A histidine on a loop, flanked by a cysteine and a methionine, marked the site studied here, among acidic side chains and hydrophobic patches. The target was an HNH nuclease domain-containing protein from the PVC group, possibly just one domain of it, and the binder was a nanobody. All structures and binding effects below were computed, not measured.

Target sequence: MTADERRQVRARADERCEYCHMPQQDEAWSRFYVEHIVPRKHRGGDDLGNLCLCCQHCNLHKGANLSGLDPSTGQLTRLFHPREDIWEDHFSILGLEILGCTAIGRTTVEVLDMNSERRVSFRQTLREADEEQGF

Starting nanobody: QVQLQESGGGLVQAGGSLRLSCAVSGINVSKFRIYWYRQAPGKQRELVAIITTLEVTIYADSAKGRFTISRDNTKNTVYLQMDNLKPEDTAVYYCNAYRLYRTYWGQGTQVTVSS

Modelled complex:
């Protein structure tokens, strides 16, 4: 992947995780990944349509998964696709929590463990710092 | 206090155009992702358009090719230009601002498209 391709992925992601919206911070040891949405293990290609910006937490929890169980229905359901789906169709924000609004949204929140106590606490810290800077 | 105030709605004939405005105070609109949503009577609210902090625009299928979202940072205002309007575009249109898990809503402006 070229430096230009990496720049394009980051720009279209608004420099944040395309699953949980966590912004890329200036943390030397905690960097975001340009990741395959469909992993190479599942024959995913290297084109920009199969790449996204992903935080360490979401990347680790997603792994090679393309699906999970919808916690509301128990049905096998595909995960959110950052290039083919619109985030706002599947998720909403309640306080600091990311809510799944569809089967895909609920399944993605569950599989990626988006609302763990640590993640929610981290979002609060970042939001408070951002507000202190006048945003 | 953060305030979003939509305006520019009204009654228009099919095939016509309207420009909606969302005047924003209390935040710097250039630092937020801005959305237009709409809600028709008896329907769930649906996304229409997004403009990101890096000026990337994203449109729902129903809006592609007919609607244009834009932002004027000097006026702290966001616009939705709506062309070739159809009766199915009739709805209350809302602007929404989002940053770091904070979201702010306007009160909406009615758009009515007659046949």
């Amino acid at each position: 992947m070229t430096a230009d391709e990496r720049r394009q992925v980051r720009a279209r992601a608004d420099e944040r995780c395309e699953y949980c919206h966590m912004p890329q911070q200036d943390e030397a040891w905690s960097r975001f990944y340009v990741e395959h949405i469909v992993p190479r293990k599942h024959r995913g290609g290297d084109d920009l349509g199969n790449l996204c910006l992903c935080c360490q937490h979401c990347n680790l929890h997603k792994g090679a998964n393309l699906s999970g169980l919808d916690p509301s229905t128990g049905q096998l359901t595909r995960l959110f696709h950052p290039r083919e789906d619109i985030w706002e169709d599947h998720f909403s924000i309640l306080g600091l929590e990311i809510l799944g609004c569809t089967a895909i949204g609920r399944t993605t929140v569950e599989v990626l463990d988006m609302n763990s106590e640590r993640r929610v606490s981290f979002r609060q810290t970042l939001r408070e710092a951002d507000e202190e800077q006048g945003f | 206090q953060v305030q979003l105030q939509e305006s520019g709605g009204g009654l228009v004939q099919a095939g016509g155009s309207l420009r909606l405005s969302c005047a924003v105070s209390g935040i710097n609109v250039s630092k937020f992702r801005i959305y237009w949503y709409r809600q028709a009577p008896g329907k769930q609210r649906e996304l229409v358009a997004i403009i990101t902090t890096l000026e990337v625009t994203i449109y729902a299928d129903s809006a592609k090719g007919r609607f244009t979202i834009s932002r004027d940072n000097t006026k702290n205002t966001v616009y939705l230009q709506m062309d070739n309007l159809k009766p199915e575009d009739t709805a209350v249109y809302y602007c929404n601002a989002y940053r770091l898990y904070r979201t702010y809503w306007g009160q909406g402006t009615q758009v009515t498209v007659s046949s």

Numbering runs sequentially along each chain, not by an antibody scheme. Every mutation was made in the binder, on the best design so far, called the template.

## Trial 1: positions 35, 98 and 101

Tyr35Ser/Tyr98Arg/Tyr101Glu replaced three tyrosines. Tyr35 in CDR1 had hydrogen-bonded to target Glu88. In CDR3, Tyr98 had bonded to target His21, while Tyr101 had bonded to the target backbone at Cys20 and Met22; both lay against its Ile93. The mutations were predicted to reduce binding sharply. No reliable pose emerged, perhaps because charged groups suited that partly hydrophobic surface poorly.

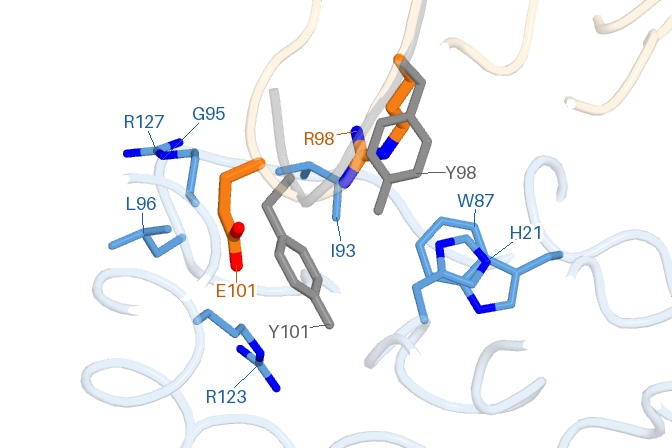
Tyr101Glu and Tyr98Arg overlaid on the earlier pose near target His21, Ile93 and Arg123, with old side chains gray, new ones orange and target residues blue. These views use one predicted model apiece and draw its polar contacts as dashes; the text counts only contacts that most of the models share.

## Trial 2: position 98

Tyr98Ser alone removed the ring that had touched target His21 and Ile93. The computed verdict was a severely impaired binder. The complex could not be placed with confidence. Serine kept a hydroxyl but probably lacked the reach and bulk to use either partner.

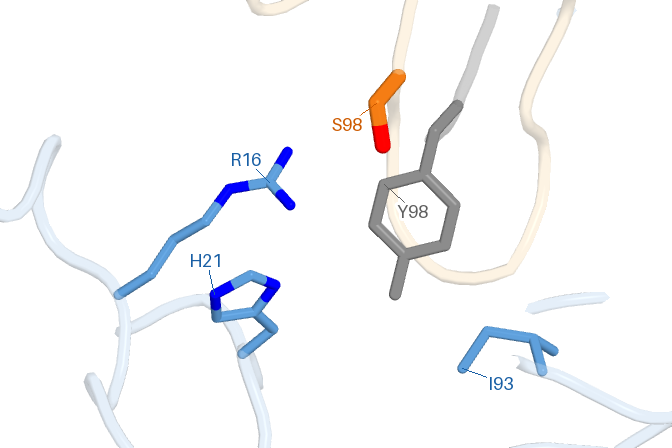
Tyr98Ser with target Arg16, His21 and Ile93.

## Trial 3: position 102

Arg102Gln neutralized a CDR3 residue that had formed salt bridges with Asp130 and Glu131 on a target helix and rested against its Arg127. Predicted affinity stood far below the template's. The pose became uncertain, suggesting that glutamine offered too little in exchange for the salt bridges.

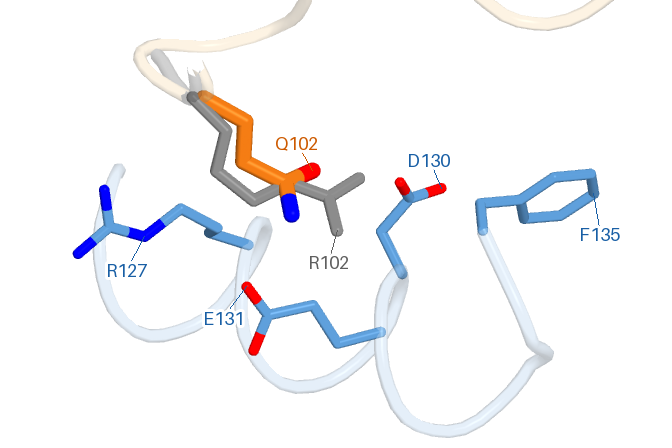
Arg102Gln overlaid on the earlier pose beside target Arg127, Asp130 and Glu131.

## Trial 4: positions 31, 54 and 102

Lys31Met/Leu54Asn/Arg102Trp altered all three CDRs. Lys31 had touched target Phe135, Leu54 had touched target Ala11, and Arg102 had supplied the salt bridges. Modelled binding fell steeply. No dependable pose remained, and the loss could not be assigned to any one mutation.

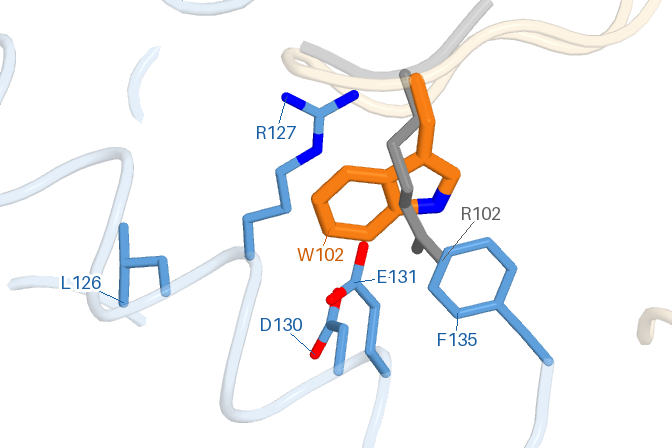
Arg102Trp with target Arg127, Asp130, Glu131 and Phe135.

## Trial 5: positions 35, 101 and 102

Tyr35Thr/Tyr101Leu/Arg102Ala shortened side chains that had reached the target's Glu88, its Cys20 and Met22 backbone, and its Asp130 and Glu131, respectively. The prediction was a much poorer binder. It found no clear placement, plausibly because several polar anchors went at once.

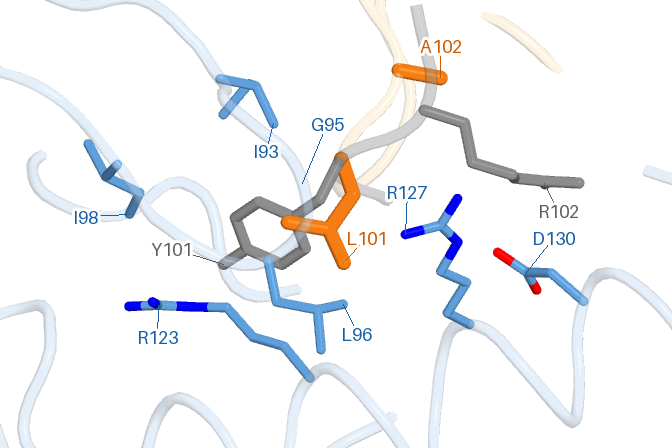
Tyr101Leu and Arg102Ala near target Ile93, Arg123 and Asp130.

## Trial 6: position 101

Tyr101Phe removed only the hydroxyl that had bonded to the target backbone at Cys20 and Met22. Expected affinity stood below the template's. The ring still lay against target Ile93, Ile98 and Arg123 and added Leu96, but those hydrogen bonds vanished, and binder Tyr98 lost target His21. The hydroxyl seemed to help position CDR3.

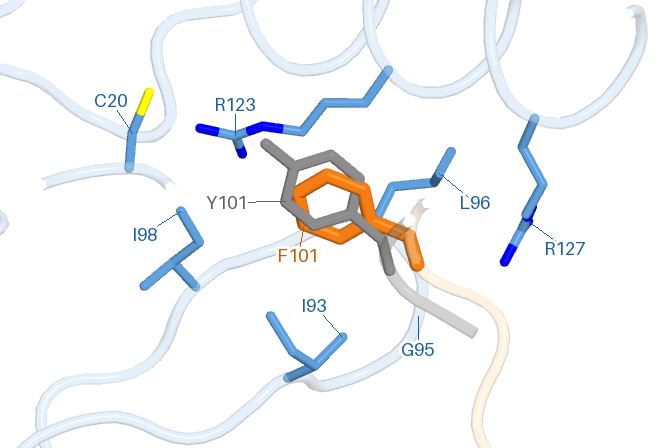
Tyr101Phe among target Cys20, Ile93, Leu96 and Arg123.

## Trial 7: positions 35, 99 and 102

Tyr35His/Arg99Thr/Arg102Tyr changed the tyrosine bonded to target Glu88 and two CDR3 arginines, both paired with target Asp130. This combination was predicted to boost binding, and it became the template.

His35 kept the bond to target Glu88, while Thr99 made no lasting contact. Tyr102 lay against target Arg127 and Glu131 and hydrogen-bonded to Asp130. A ring with a polar tip may have replaced arginine better than glutamine had, although no mutation could be credited alone. Elsewhere, binder Ile50 gained contact with target Glu88, and binder Arg33 lost its salt bridge to target Asp14.

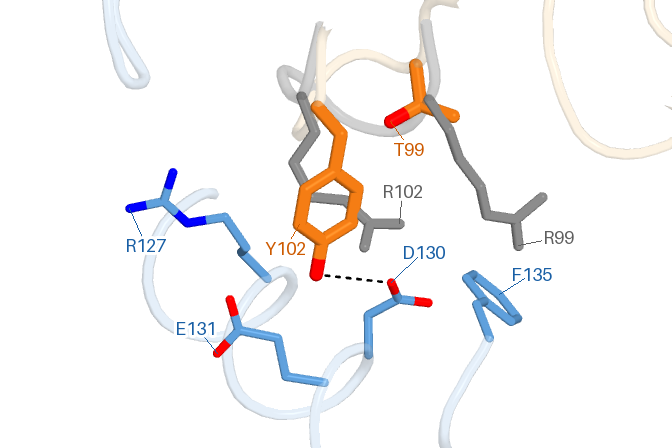
Arg102Tyr and Arg99Thr with target Arg127, Asp130, Glu131 and Phe135.

## Trial 8: positions 35, 52 and 100

His35Tyr/Thr52Leu/Leu100Val restored the tyrosine facing target Glu88. It also changed Thr52 in CDR2, which had touched target Asp14, and Leu100, which in this template lay against target Met22, Ile98 and Arg123. The computed verdict was a badly impaired binder. With no trustworthy pose, crowding by leucine and lost reach with valine were only possible explanations.

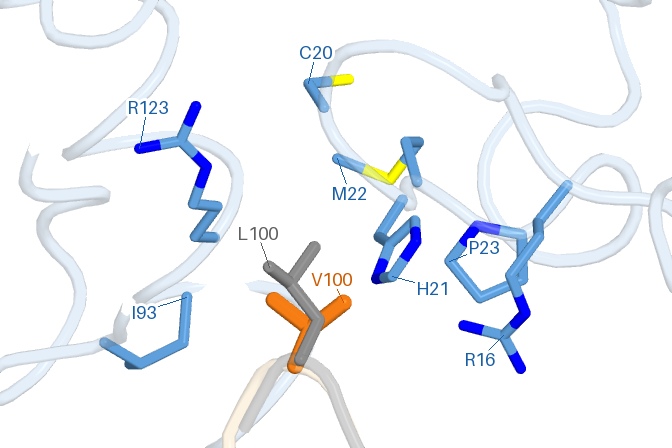
Leu100Val overlaid on the earlier pose near target His21, Met22 and Arg123.

## Trial 9: positions 50, 58 and 98

Ile50Pro/Ile58Leu/Tyr98Thr changed two CDR2 isoleucines, which had touched target Glu88 and Ile86 respectively, and the tyrosine spanning target His21, Trp87 and Ile93. Modelled affinity stood well below the template's. The binding mode was unresolved. The missing ring echoed trial 2, though proline may also have distorted the backbone.

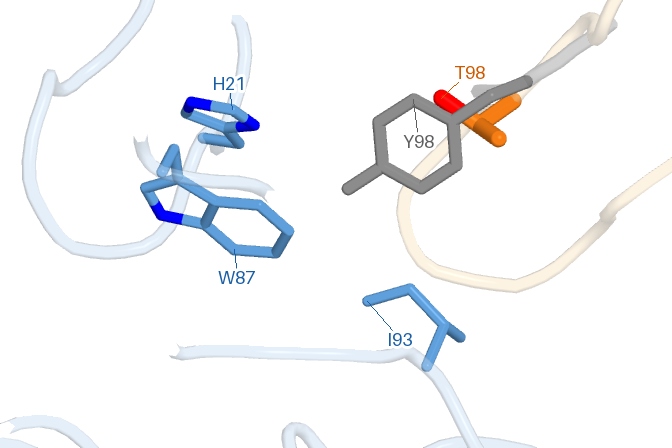
Tyr98Thr with target His21, Trp87 and Ile93.

## Trial 10: positions 53, 54 and 59

Thr53Ala/Leu54Val/Tyr59Asn lay within CDR2. Thr53 had held target Asp14 through side-chain and backbone hydrogen bonds, Leu54 had contacted target Ala11 and Asp14, and Tyr59 had grazed target Ile86. Predicted binding dropped greatly. No convincing pose was found; alanine's lack of a hydroxyl for the aspartate may have contributed.

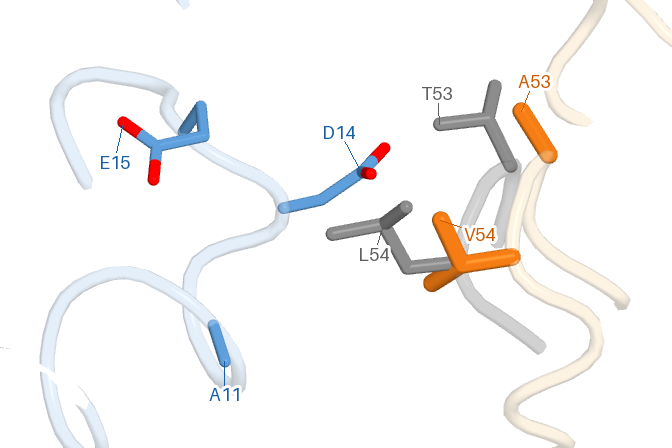
Leu54Val and Thr53Ala with target Ala11, Asp14 and Glu15.

## Trial 11: positions 53, 98 and 100

Thr53Ser/Tyr98Ser/Leu100Phe changed residues that had engaged target Asp14, His21 and Met22, respectively. The variant was predicted to be a far weaker binder. Ser53 kept its side-chain bond to target Asp14 but lost the backbone one, Phe100 touched target His21, Met22 and Arg123, and Ser98 held nothing steadily. Given trial 2, Ser98 was the likeliest cause.

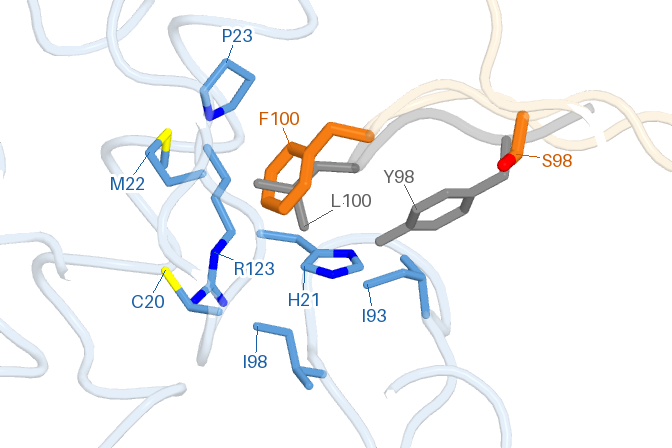
Leu100Phe and Tyr98Ser near target His21, Met22 and Ile93.

## Trial 12: position 59

Tyr59Asp replaced a residue that had only brushed target Ile86. Computed affinity stood far below the template's. Asp59 made no stable target contact, and binder Phe32 gained one with target Phe135. The contacts did not explain so large a loss, though added negative charge may have been unwelcome at an acidic site.

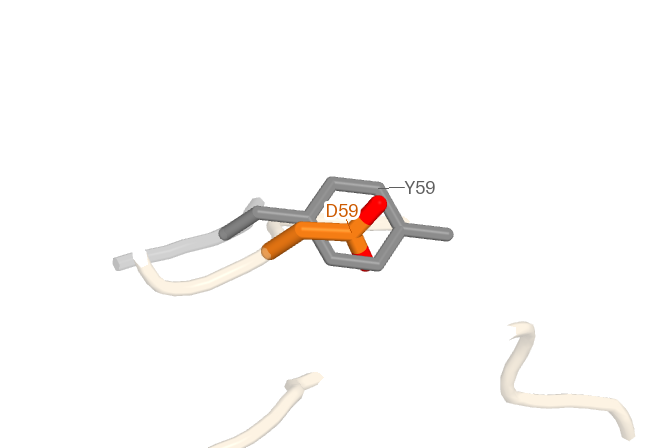
Tyr59Asp, with no target residue close enough to be drawn.

## Trial 13: position 50

Ile50Ala trimmed the side chain resting on target Glu88. It was predicted to reduce binding severely. The model settled on no firm pose. Isoleucine's bulk probably filled space beside the glutamate or supported neighbouring binder residues.

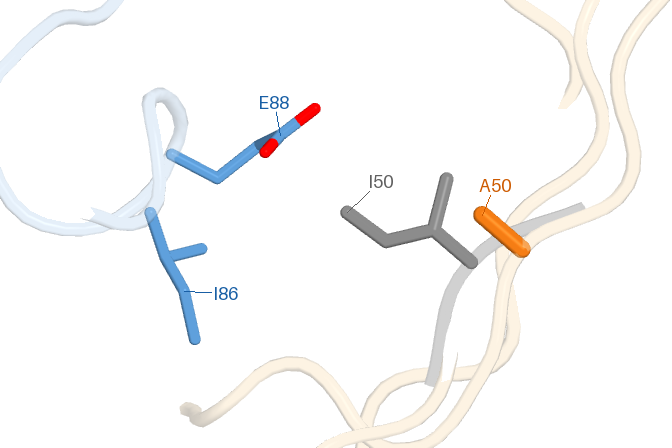
Ile50Ala with target Ile86 and Glu88.

## Trial 14: position 54

Leu54Tyr enlarged a residue that had touched target Ala11 and Asp14. The computed verdict was a roughly equivalent binder, and the template was kept. Tyr54 preserved the backbone bond to target Asp14 and traded Ala11 for Glu15, apparently an even exchange.

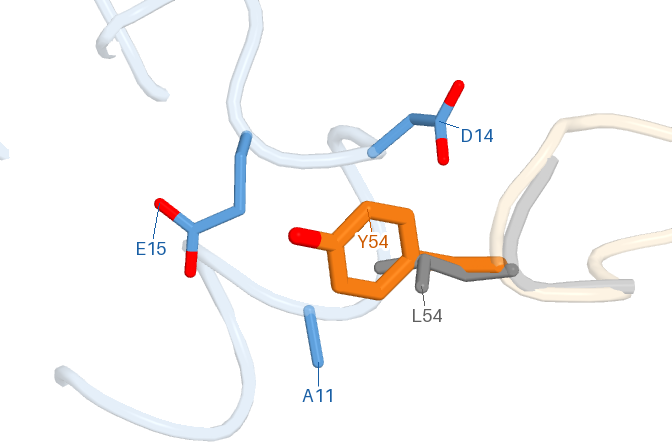
Leu54Tyr with target Ala11, Asp14 and Glu15.

## Trial 15: positions 53, 100 and 102

Thr53Lys/Leu100Phe/Tyr102Phe removed the hydroxyls bonded to target Asp14 and Asp130 and enlarged the leucine on target Met22. Expected affinity fell far short of the template's. The pose was doubtful. Losing both hydroxyls may have mattered, but their effects were not separated.

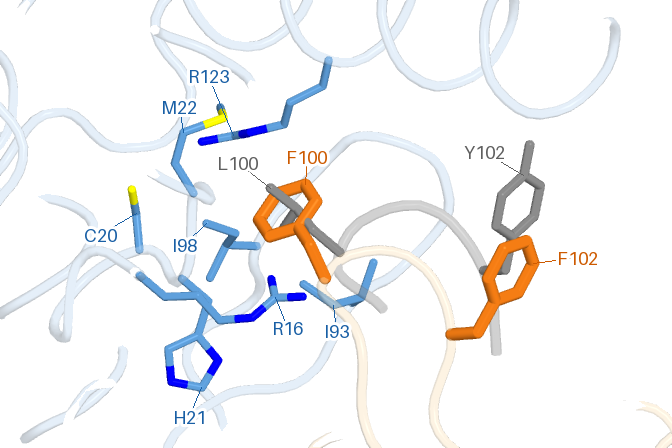
Leu100Phe and Tyr102Phe, with target His21, Met22 and Arg123 among the residues drawn.

## Trial 16: positions 98, 101 and 102

Tyr98Phe/Tyr101Asp/Tyr102Arg replaced the CDR3 tyrosines bonded to target His21, Asp26 and Asp130, respectively. In this template, Tyr101 had also lain along target Arg123, Leu126 and Arg127. Modelled binding was greatly reduced. No credible pose survived. Arginine had served at position 102 initially, so suspicion fell mainly on the other two mutations.

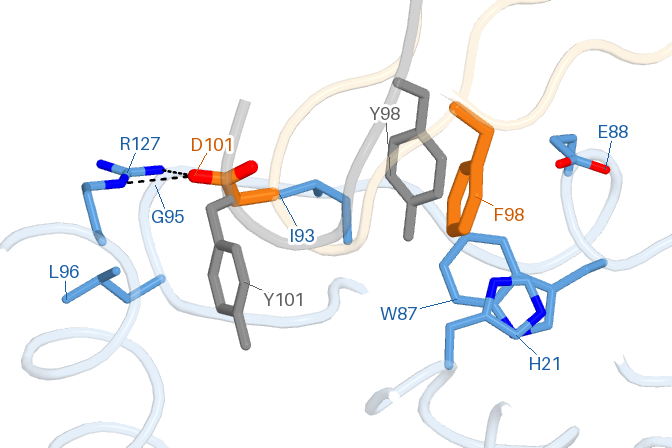
Tyr101Asp and Tyr98Phe near target His21, Ile93 and Arg127.

## Trial 17: position 56

Val56Phe enlarged a CDR2 residue that had scarcely reached Ala11 and Arg12 on a target helix. The prediction was an improved binder, which became the template. Phe56 packed against both residues, probably because its ring spanned a gap that valine had left. Binder Tyr98 also regained packing on target His21, while binder Arg33 lost it.

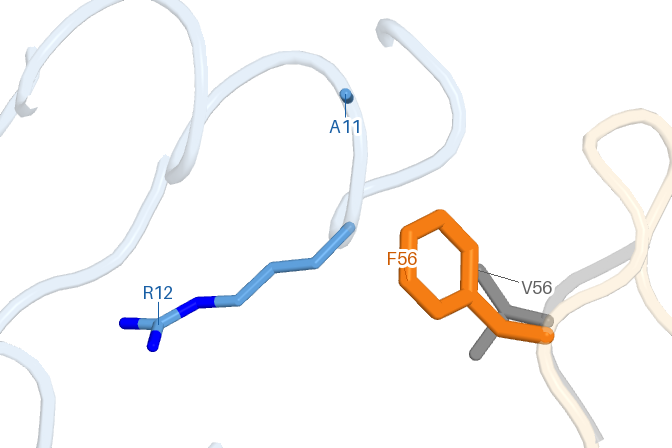
Val56Phe with target Ala11 and Arg12.

## What the target favored

The best design carried Tyr35His/Val56Phe/Arg99Thr/Arg102Tyr. It was predicted to bind better than the starting nanobody, with moderate confidence in its interface.

Final nanobody: QVQLQESGGGLVQAGGSLRLSCAVSGINVSKFRIHWYRQAPGKQRELVAIITTLEFTIYADSAKGRFTISRDNTKNTVYLQMDNLKPEDTAVYYCNAYTLYYTYWGQGTQVTVSS

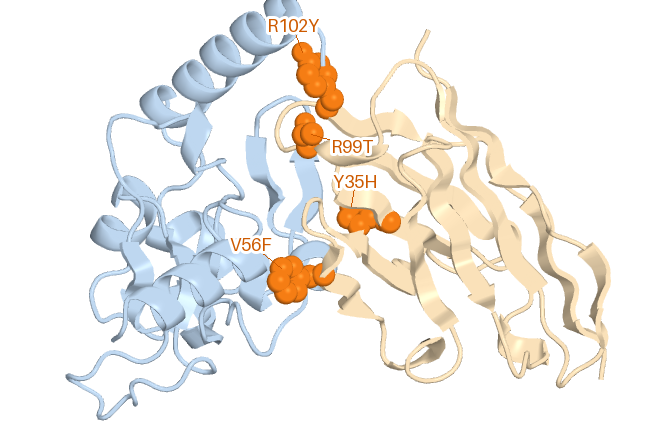
The final complex, with the target pale blue, the binder pale orange and side chains differing from the start as orange spheres.

The predictions favored a CDR3 rich in tyrosines, which combine broad packing with a hydrogen-bonding tip. In the final model, binder Tyr98 engaged target His21, Trp87 and Ile93, Tyr101 reached target Asp26 and Arg123, and Tyr102 lay along target Arg127 and Glu131. Binder Leu100 covered target Met22 and Ile98, though it was never changed alone.

Around target Glu88, the favored arrangement was a hydrogen-bonding ring at binder position 35, a salt bridge from Arg33 and hydrophobic bulk at 50. The binder's CDR2 held target Asp14 through Thr53, tolerated leucine or tyrosine at 54, and benefited from phenylalanine at 56.

The predictions argued against shrinking binder positions 50 or 98, removing the hydroxyl at 101, or placing glutamine at 102 or aspartate at 59. Despite the site's many acids, they did not require arginine at 99 or 102, and favored a design that met those acids with close packing and hydrogen bonds.